Shaping a minibinder against a HIT family protein

The target is a histidine triad (HIT) family protein from Micromonospora. The site combines strands, loops and a short helical stretch near the start of its chain with a long helix near the end, followed by an arginine-rich tail.

Target sequence: MNLSCVFCSVTAGVTDPGVCLAVNNEFVVFPALHQRPNNRGHMLLVPAGHVGGIADVPPEKAGPMLAALQVTTQAVKAAFGASGTTVRLNLGPPAQDIFHLHWHIIPRYVGDDFNSAKSSEVPLNERLQLTAKLGQHLVRRASTRVRK

The starting minibinder, 65 residues long: MSPELRRLVARLFEATPEMARTFREFRREGTDESAERSAEATVDFPEAYFAVLDMGPDPQAILRQ

Computed backbone of the complex, before any changes:
């Protein structure tokens, strides 16, 4: 664990309890602090343990990472009714500003102004809503689960 | 506080520590089973949370008391 890393604090459940949803034994997902107005549901998929960038991913985590990407992209699309997703990885300065590996997974729609719209910070209760909505489509990788 | 709101707040106080407990277990154990338990509790928590929010009070303010 990197004690100075804010993402380590989130993935440890210390910062913003309830925002972080376990995807599998190695990966978690939580909403980005900033959300585009037309693309609400922008998620960060991160390793639970501190890994700086994709070159630092141990071989044993590659499978869990791909599995997490597969299920999370489908869950984001379903949960937010998206036509598709943008999946993005920023590596190194100036592209990467937090050095804990994080995949951006962003719901997309026709005419969403993705390249011109500005993100803004959203409050915790809205991020908890995003987590809940995603979780209803993500829970149980081993079998289909319908929430009652 | 109305009786209905009081009941919903009680549910929030029950669900919150369960979510926190199961997530800590997941982080400690790092198994698919603990991840699944944590995910289920994290999904279950918002029902109580948003039931309170829909009544007007801010659940974050309530949980900080």
């Amino acid at each position: 664990m990197n004690l100075s890393c804010v993402f380590c604090s989130v993935t440890a459940g210390v910062t913003d309890p309830g925002v972080c949803l376990a995807v599998n034994n190695e990966f978690v997902v939580f909403p980005a602090l900033h959300q585009r107005p037309n693309n609400r549901g922008h998620m960060l998929l991160v390793p639970a343990g501190h890994v700086g960038g994709i070159a630092d991913v141990p071989p044993e985590k590659a499978g869990p990472m791909l599995a997490a990407l597969q299920v999370t992209t489908q869950a984001v699309k379903a949960a937010f009714g998206a036509s598709g997703t943008t999946v993005r990885l920023n590596l190194g300065p100036p592209a990467q500003d937090i050095f804990h590996l994080h995949w951006h997974i962003i719901p997309r729609y026709v005419g969403d102004d993705f390249n011109s719209a500005k993100s803004s910070e959203v409050p915790l209760n809205e991020r908890l809503q995003l987590t809940a909505k995603l979780g209803q489509h993500l829970v149980r990788r081993a079998s289909t689960r319908v929430r009652k | 506080m109305s009786p209905e709101l009081r009941r919903l707040v009680a549910r929030l106080f029950e669900a919150t520590p369960e979510m926190a407990r199961t997530f800590r277990e997941f982080r400690r154990e790092g198994t698919d089973e603990s991840a699944e338990r944590s995910a289920e509790a994290t999904v279950d928590f918002p029902e109580a949370y948003f039931a309170v929010l829909d009544m007007g009070p801010d659940p974050q303010a309530i949980l900080r008391q």

Every structure and binding outcome here comes from computation, and none has been measured.

In the starting model, the binder's first helix lays M19, F23, F26 and R27 against the early part of the target chain. Its second helix runs from the target's strands to the long helix and tail. Each round mutates the current lead, meaning the best design so far, which at first is the starting design.

Q: Binder V43, in the second helix, rests against target G135, V139 and R147. Is V43->D predicted to gain or lose affinity?

A: It is predicted to lose a great deal, and the variant has no reliable placement on the target. A likely reason is that aspartate must give up water to bring its charge into a largely nonpolar contact.

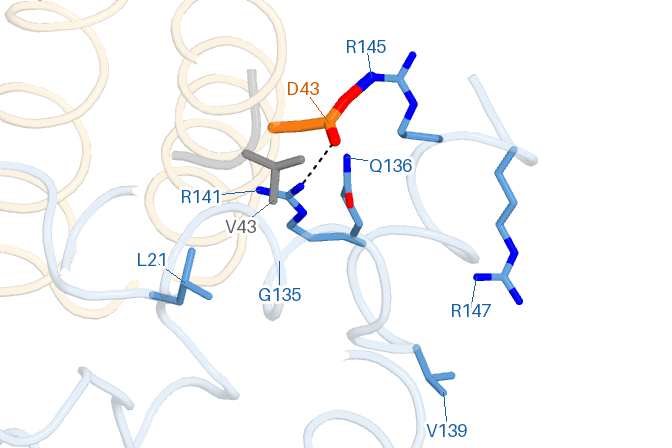
V43->D, with the old side chain gray, the new one orange, and target residues including G135, V139 and R147 blue. Each close-up shows one of several predicted models, with close polar atoms joined by dashes; only those that persist from model to model count as bonds in the text.

Q: One turn along, binder E47 forms a salt bridge with target R147. Could E47->D give a tighter hold?

A: No, the predicted hold is looser, and the binding geometry becomes uncertain. Aspartate keeps the charge but is one carbon shorter, so in this design it may reach the arginine less easily.

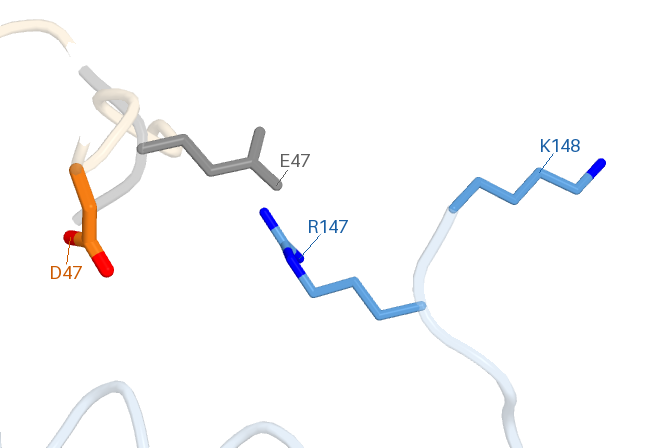
E47->D laid onto the earlier design's pose, beside target R147 and K148.

Q: Binder T31, in the loop before the second helix, grazes target N25, while A39, within that helix, only brushes target L21, A22 and V139. Were the binder to carry T31->E/A39->F, how would it fare?

A: Far worse than the current lead, by prediction, with no convincing complex. A rigid phenyl ring may be too much for the space at 39, but the glutamate could also be responsible.

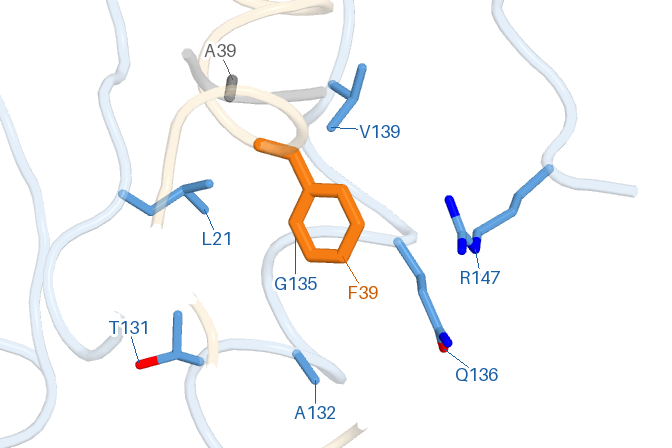
A39->F laid onto the earlier design's pose, near target L21, G135 and V139.

Q: Take binder T31 alone, with its faint touch on target N25. Tighter or looser binding after T31->Y?

A: Much looser, in the prediction. No dependable arrangement emerges, so contacts cannot explain the loss. Threonine may help shape the loop in a way that tyrosine cannot.

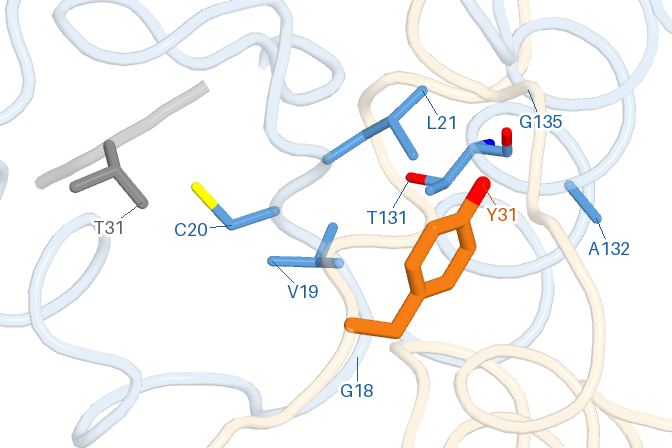
T31->Y superimposed on the earlier design's pose, with target G18, C20, L21 and T131.

Q: Binder F50, late in the second helix, lies against target L128 and Q129. What does F50->Y do to predicted binding?

A: Decline. The variant cannot be placed with confidence. Tyrosine adds only a hydroxyl, which may be awkward to accommodate against this part of the target helix.

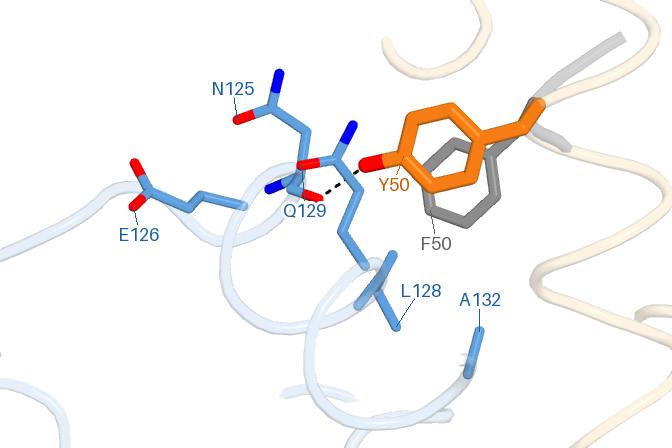
F50->Y beside target N125, L128, Q129 and A132.

Q: Binder Q60, in the third helix, hardly reaches target L124. Does Q60->L gain or lose affinity relative to the current lead?

A: It loses predicted affinity, and its position on the target is unresolved. So marginal a contact offers little explanation. The starting design is still the current lead.

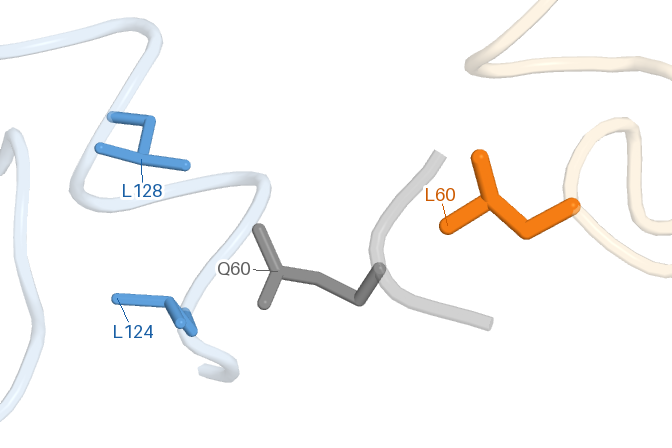
Q60->L laid onto the earlier design's pose, near target L124 and L128.

Q: In the binder's second helix, E40 leans on target V139 and F45 on target L128. Could E40->D/F45->W tighten the hold?

A: Yes, the modelled hold is far tighter. W45 keeps target L128 and also reaches G18, while D40 has no consistent partner. Binder L53 picks up target N125, and binder V43 lets go of target V139. The larger ring may help by spanning both parts of the site, or the shorter acid by drawing charge away from a valine, but this round cannot separate them. Both mutations enter the current lead.

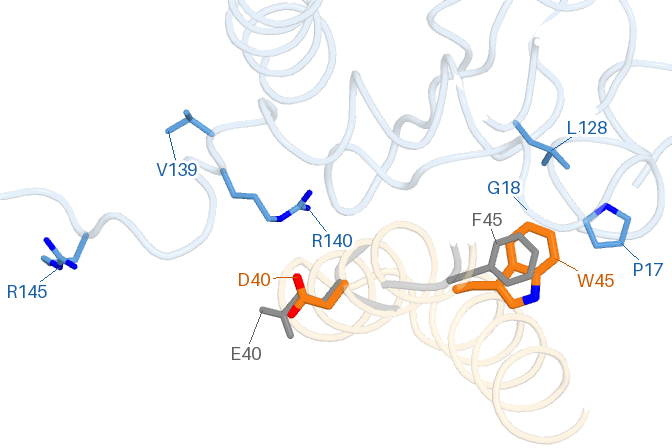
E40->D/F45->W with target P17, G18, L128 and V139.

Q: Binder R27, in the first helix, lies against target T11 and A48 and hydrogen bonds to their backbones. Binder A35, in the second, touches target N24. How would R27->Q/A35->Y fare?

A: It is expected to fare far worse than the current lead, and no trustworthy pose appears. Glutamine may fall short of the backbone groups that arginine reaches, tyrosine may crowd a spot suited to alanine, or both.

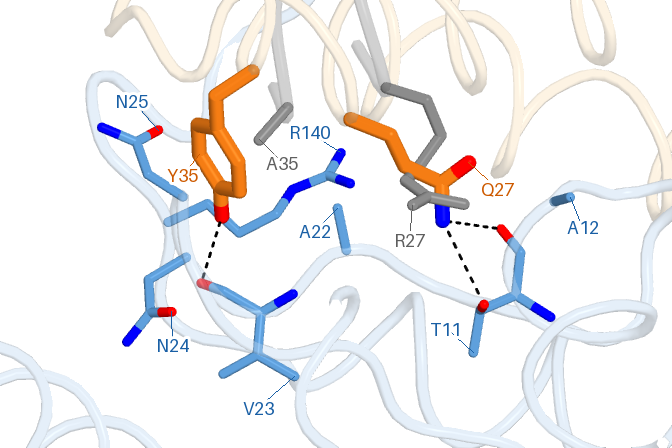
R27->Q/A35->Y with target T11, A12, N24 and N25.

Q: Binder E36, early in the second helix, now rests on target R140, and F50 still meets target L128 and Q129. Tighter or looser after E36->W/F50->Y?

A: Far looser, as computed. W36 contacts target R140 and A142, while Y50 hydrogen bonds to the backbone of target Q129 but leaves L128. Binder D32 gains a hydrogen bond to the target S143 backbone, and binder D40 a salt bridge to target R140, yet binder D32 and L53 both stop packing against target N25. The new polar links apparently do not repay what is lost. Tyrosine alone was unfavorable earlier, but the tryptophan's share is unknown.

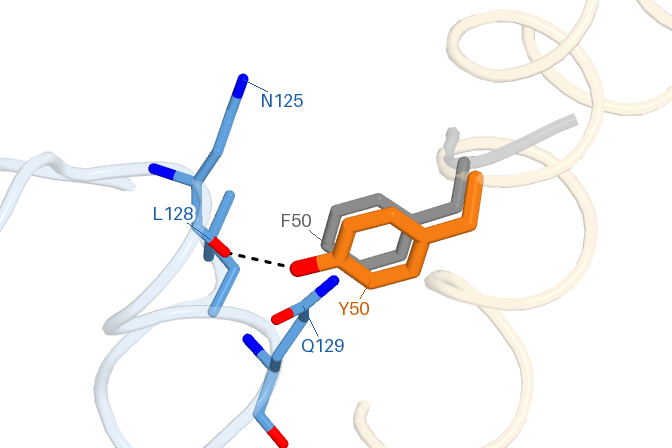
F50->Y with target N125, L128 and Q129.

Q: Binder A39 sits just within reach of target L21, A22 and R140. What verdict describes the predicted effect of A39->L?

A: Improvement. L39 nestles among target L21, L138 and V139, while binder T42 gains target G18 and binder V43 regains target V139. Leucine probably fills a hydrophobic hollow that alanine leaves open. It may fit better than the phenylalanine tried earlier, though that came with another mutation. L39 joins the current lead.

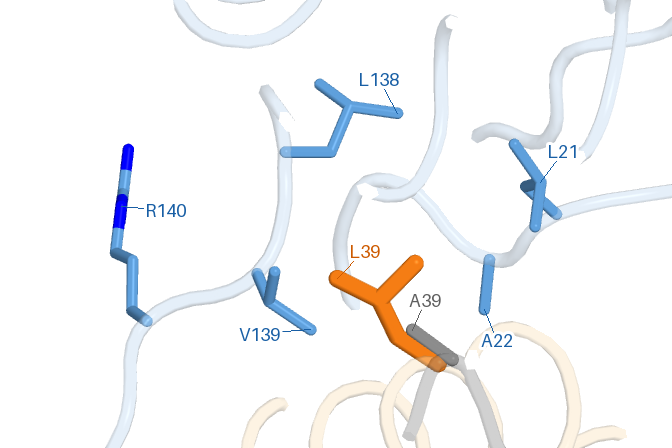
A39->L among target L21, A22, L138 and V139.

Q: Binder T42, midway along the second helix, sits against target G18 and L21. Would T42->N lose or gain affinity?

A: It loses heavily in predicted affinity. N42 keeps target L21 and hydrogen bonds to the backbone of C20, but gives up G18. Threonine's compact shape and methyl group seem to suit this spot, and a hydrogen bond may not cover the cost of burying an amide.

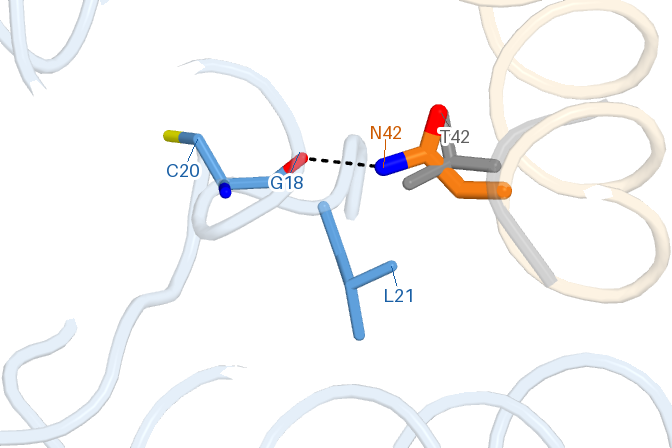
T42->N beside target G18, C20 and L21.

Q: Binder P46, inside the second helix, contacts target A132. Could P46->L give the binder a firmer grip?

A: Yes, a firmer grip is predicted. L46 covers target L128, T131 and A132. Binder E47 gains a hydrogen bond to target Q136, and binder F50 reaches target A132. Leucine offers more nonpolar surface and restores the backbone hydrogen bond donor that proline lacks, so both packing and helix shape may benefit. L46 is carried forward.

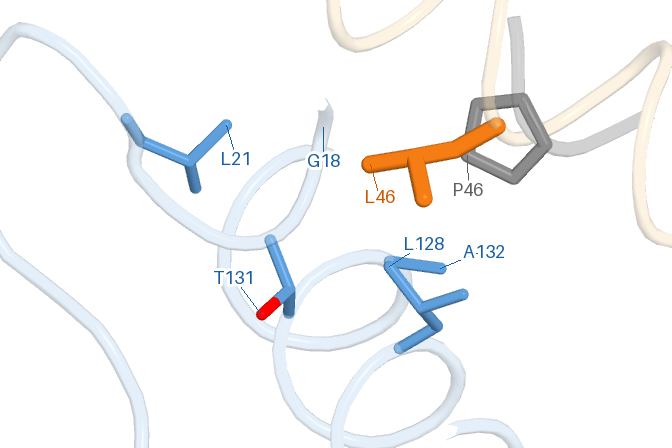
P46->L facing target L128, T131 and A132.

Q: Binder F50 now spans target L128, Q129 and A132. Were the binder to carry F50->E, how would it compare?

A: It is predicted to be on par with the current lead, which stays. E50 retains only target A132, but binder L53 meets target Q129 and binder D58 hydrogen bonds to target N125. These additions may offset the missing ring.

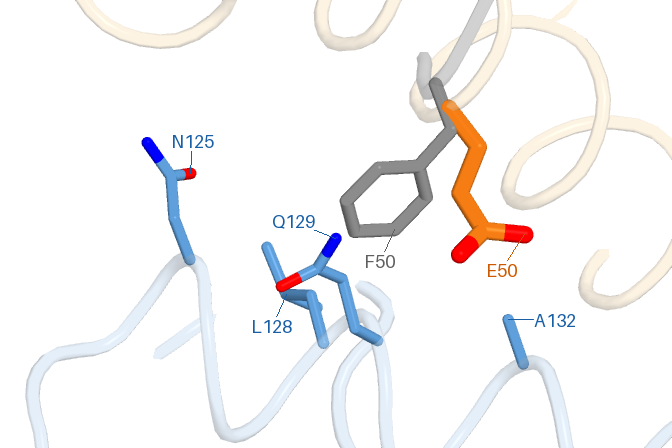
F50->E near target N125, L128, Q129 and A132.

Q: Binder D40 now lies against target R141 in a salt bridge, and F50 covers target L128, Q129 and A132. Tighter or looser after D40->E/F50->L?

A: Neither, really, according to the prediction, and the pair is not kept. E40 only skims target V139 and R141, L50 holds just Q129, and binder D58 again bonds to target N125. Neither that salt bridge nor the ring appears essential in this design, although opposing effects could cancel.

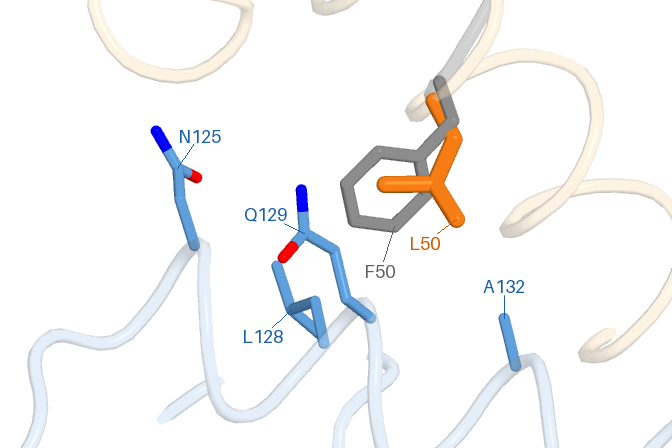
F50->L near target L128, Q129 and A132.

Q: Binder D58, in the loop before the third helix, lightly touches target N125. What change in predicted binding follows D58->N?

A: None. N58 hydrogen bonds to target N125, but at the edge of an interface such a bond probably just replaces one with water. The current lead keeps D58.

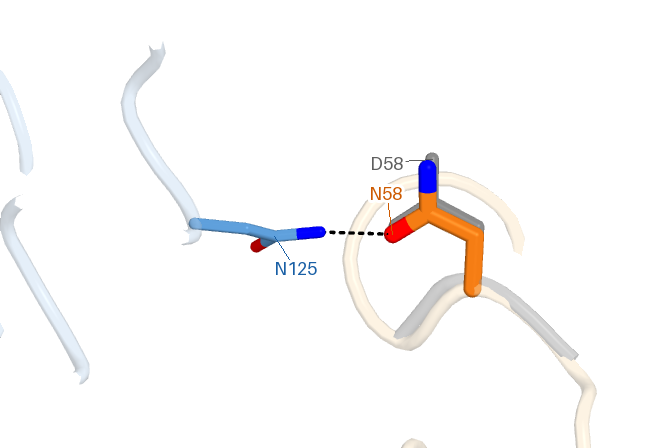
D58->N beside target N125.

Q: Binder W45 bridges target G18 and L128. Does the reversal W45->F gain or lose affinity?

A: Neither gain nor loss is predicted, and W45 stays. F45 touches target G18 without L128. The smaller ring seems sufficient here, perhaps because binder L46 now also covers target L128. This cautions against crediting tryptophan alone for the earlier gain.

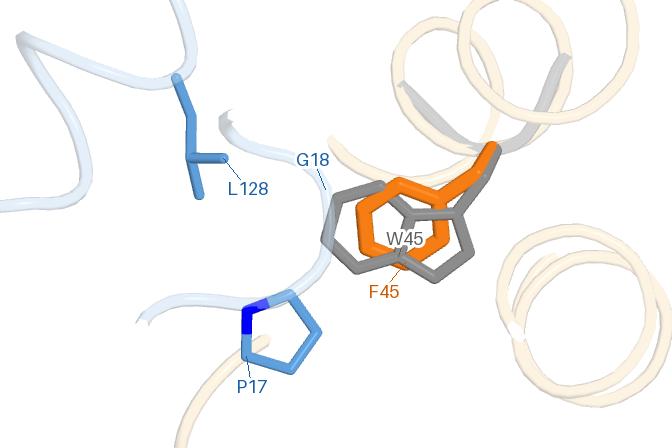
W45->F with target P17, G18 and L128.

Q: Binder E47 hydrogen bonds to target Q136. Could E47->L strengthen the hold?

A: No, the computed hold stays similar, and E47 remains. Leucine makes only glancing contact with target Q136, which suggests that the lost hydrogen bond contributes little.

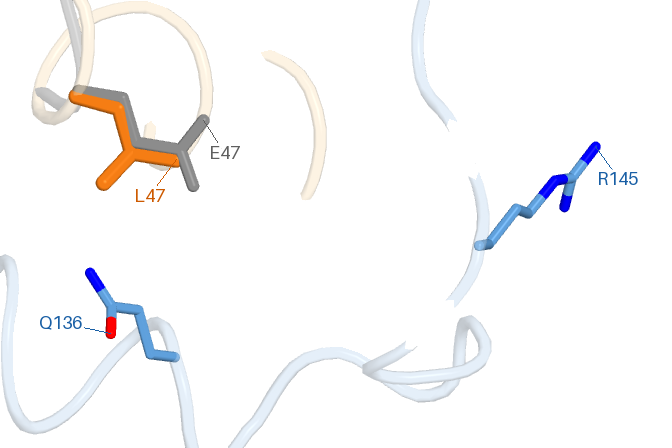
E47->L near target Q136 and R145.

Q: Binder E47 has that same bond to target Q136, while Q60 brushes target L124, N125 and L128. How would a binder with E47->D/Q60->G fare?

A: About level with the current lead, by prediction, so neither is adopted. D47 keeps the bond to target Q136 and lies against R145 in a salt bridge, while G60 makes no lasting contact. E47->D was unfavorable in the starting design, where the glutamate paired with target R147. Different partners may explain the tolerance now, though the glycine could also play a part.

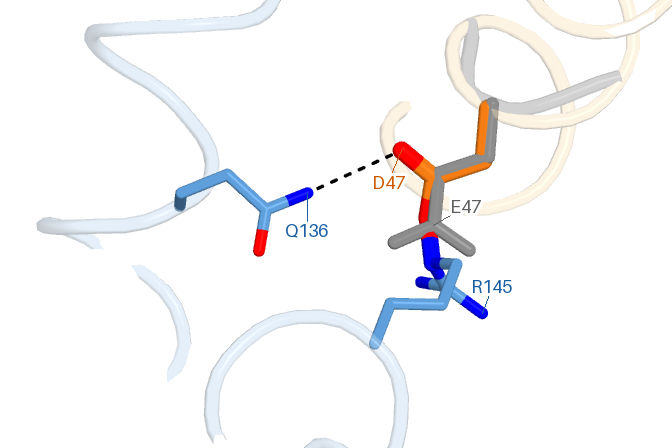
E47->D with target Q136 and R145.

Q: Binder S38, in the second helix, scarcely meets target A22. Tighter or looser binding after S38->A?

A: Neither, as modelled. Alanine touches target A22 just as lightly, so the serine hydroxyl seems to add little. The current lead is unchanged.

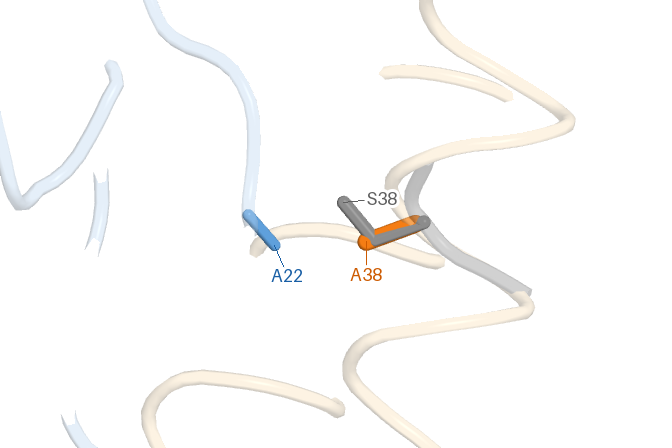
S38->A beside target A22.

The best design overall carries A39->L/E40->D/F45->W/P46->L. It is predicted to bind far better than the starting design, and its interface is modelled with confidence.

Final sequence: MSPELRRLVARLFEATPEMARTFREFRREGTDESAERSLDATVDWLEAYFAVLDMGPDPQAILRQ

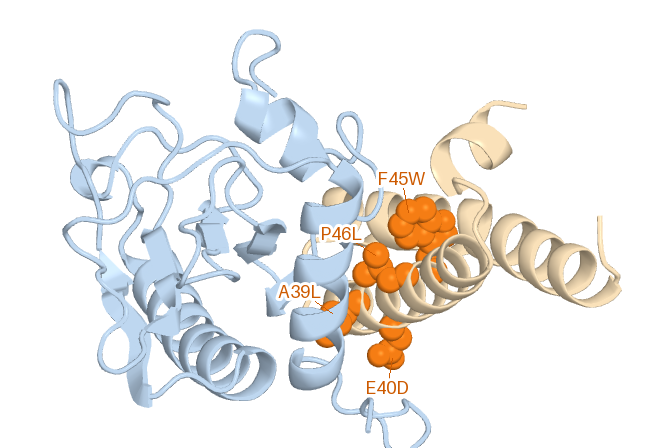
The whole final complex, with the target pale blue, the binder pale orange, and the side chains that differ from the start as orange spheres.

So what does this target want from a binder? The predictions favor a largely nonpolar face on the second helix. Leucine at binder position 39 fills the space by target L21, L138 and V139, and leucine at 46 covers target L128, T131 and A132. Between them sit a compact threonine at 42, a valine at 43 and an aromatic ring at 45, where tryptophan and phenylalanine serve about equally once both leucines are present.

In the first helix, binder M19, F23 and F26 supply further packing, though they are never varied. Binder R27 bonds to the target backbone, A35 sits against target N24 and E36 pairs with target R140. The predictions favor keeping these, with the caveat that each is changed only alongside another mutation. Binder acids at 40 and 44 meet target R141. In the final design, binder positions 38, 40, 47, 50, 58 and 60 tolerate the substitutions tried, although 47, 50 and 60 are sensitive to the changes made in the starting design.

The predictions disfavor aspartate at binder position 43, asparagine at 42, and tyrosine at 31 or 50, and paired mutations cast suspicion on large aromatics at 35, 36 and 39. On this surface, they favor well-fitted hydrophobic packing at the center over extra hydrogen bonds at the rim.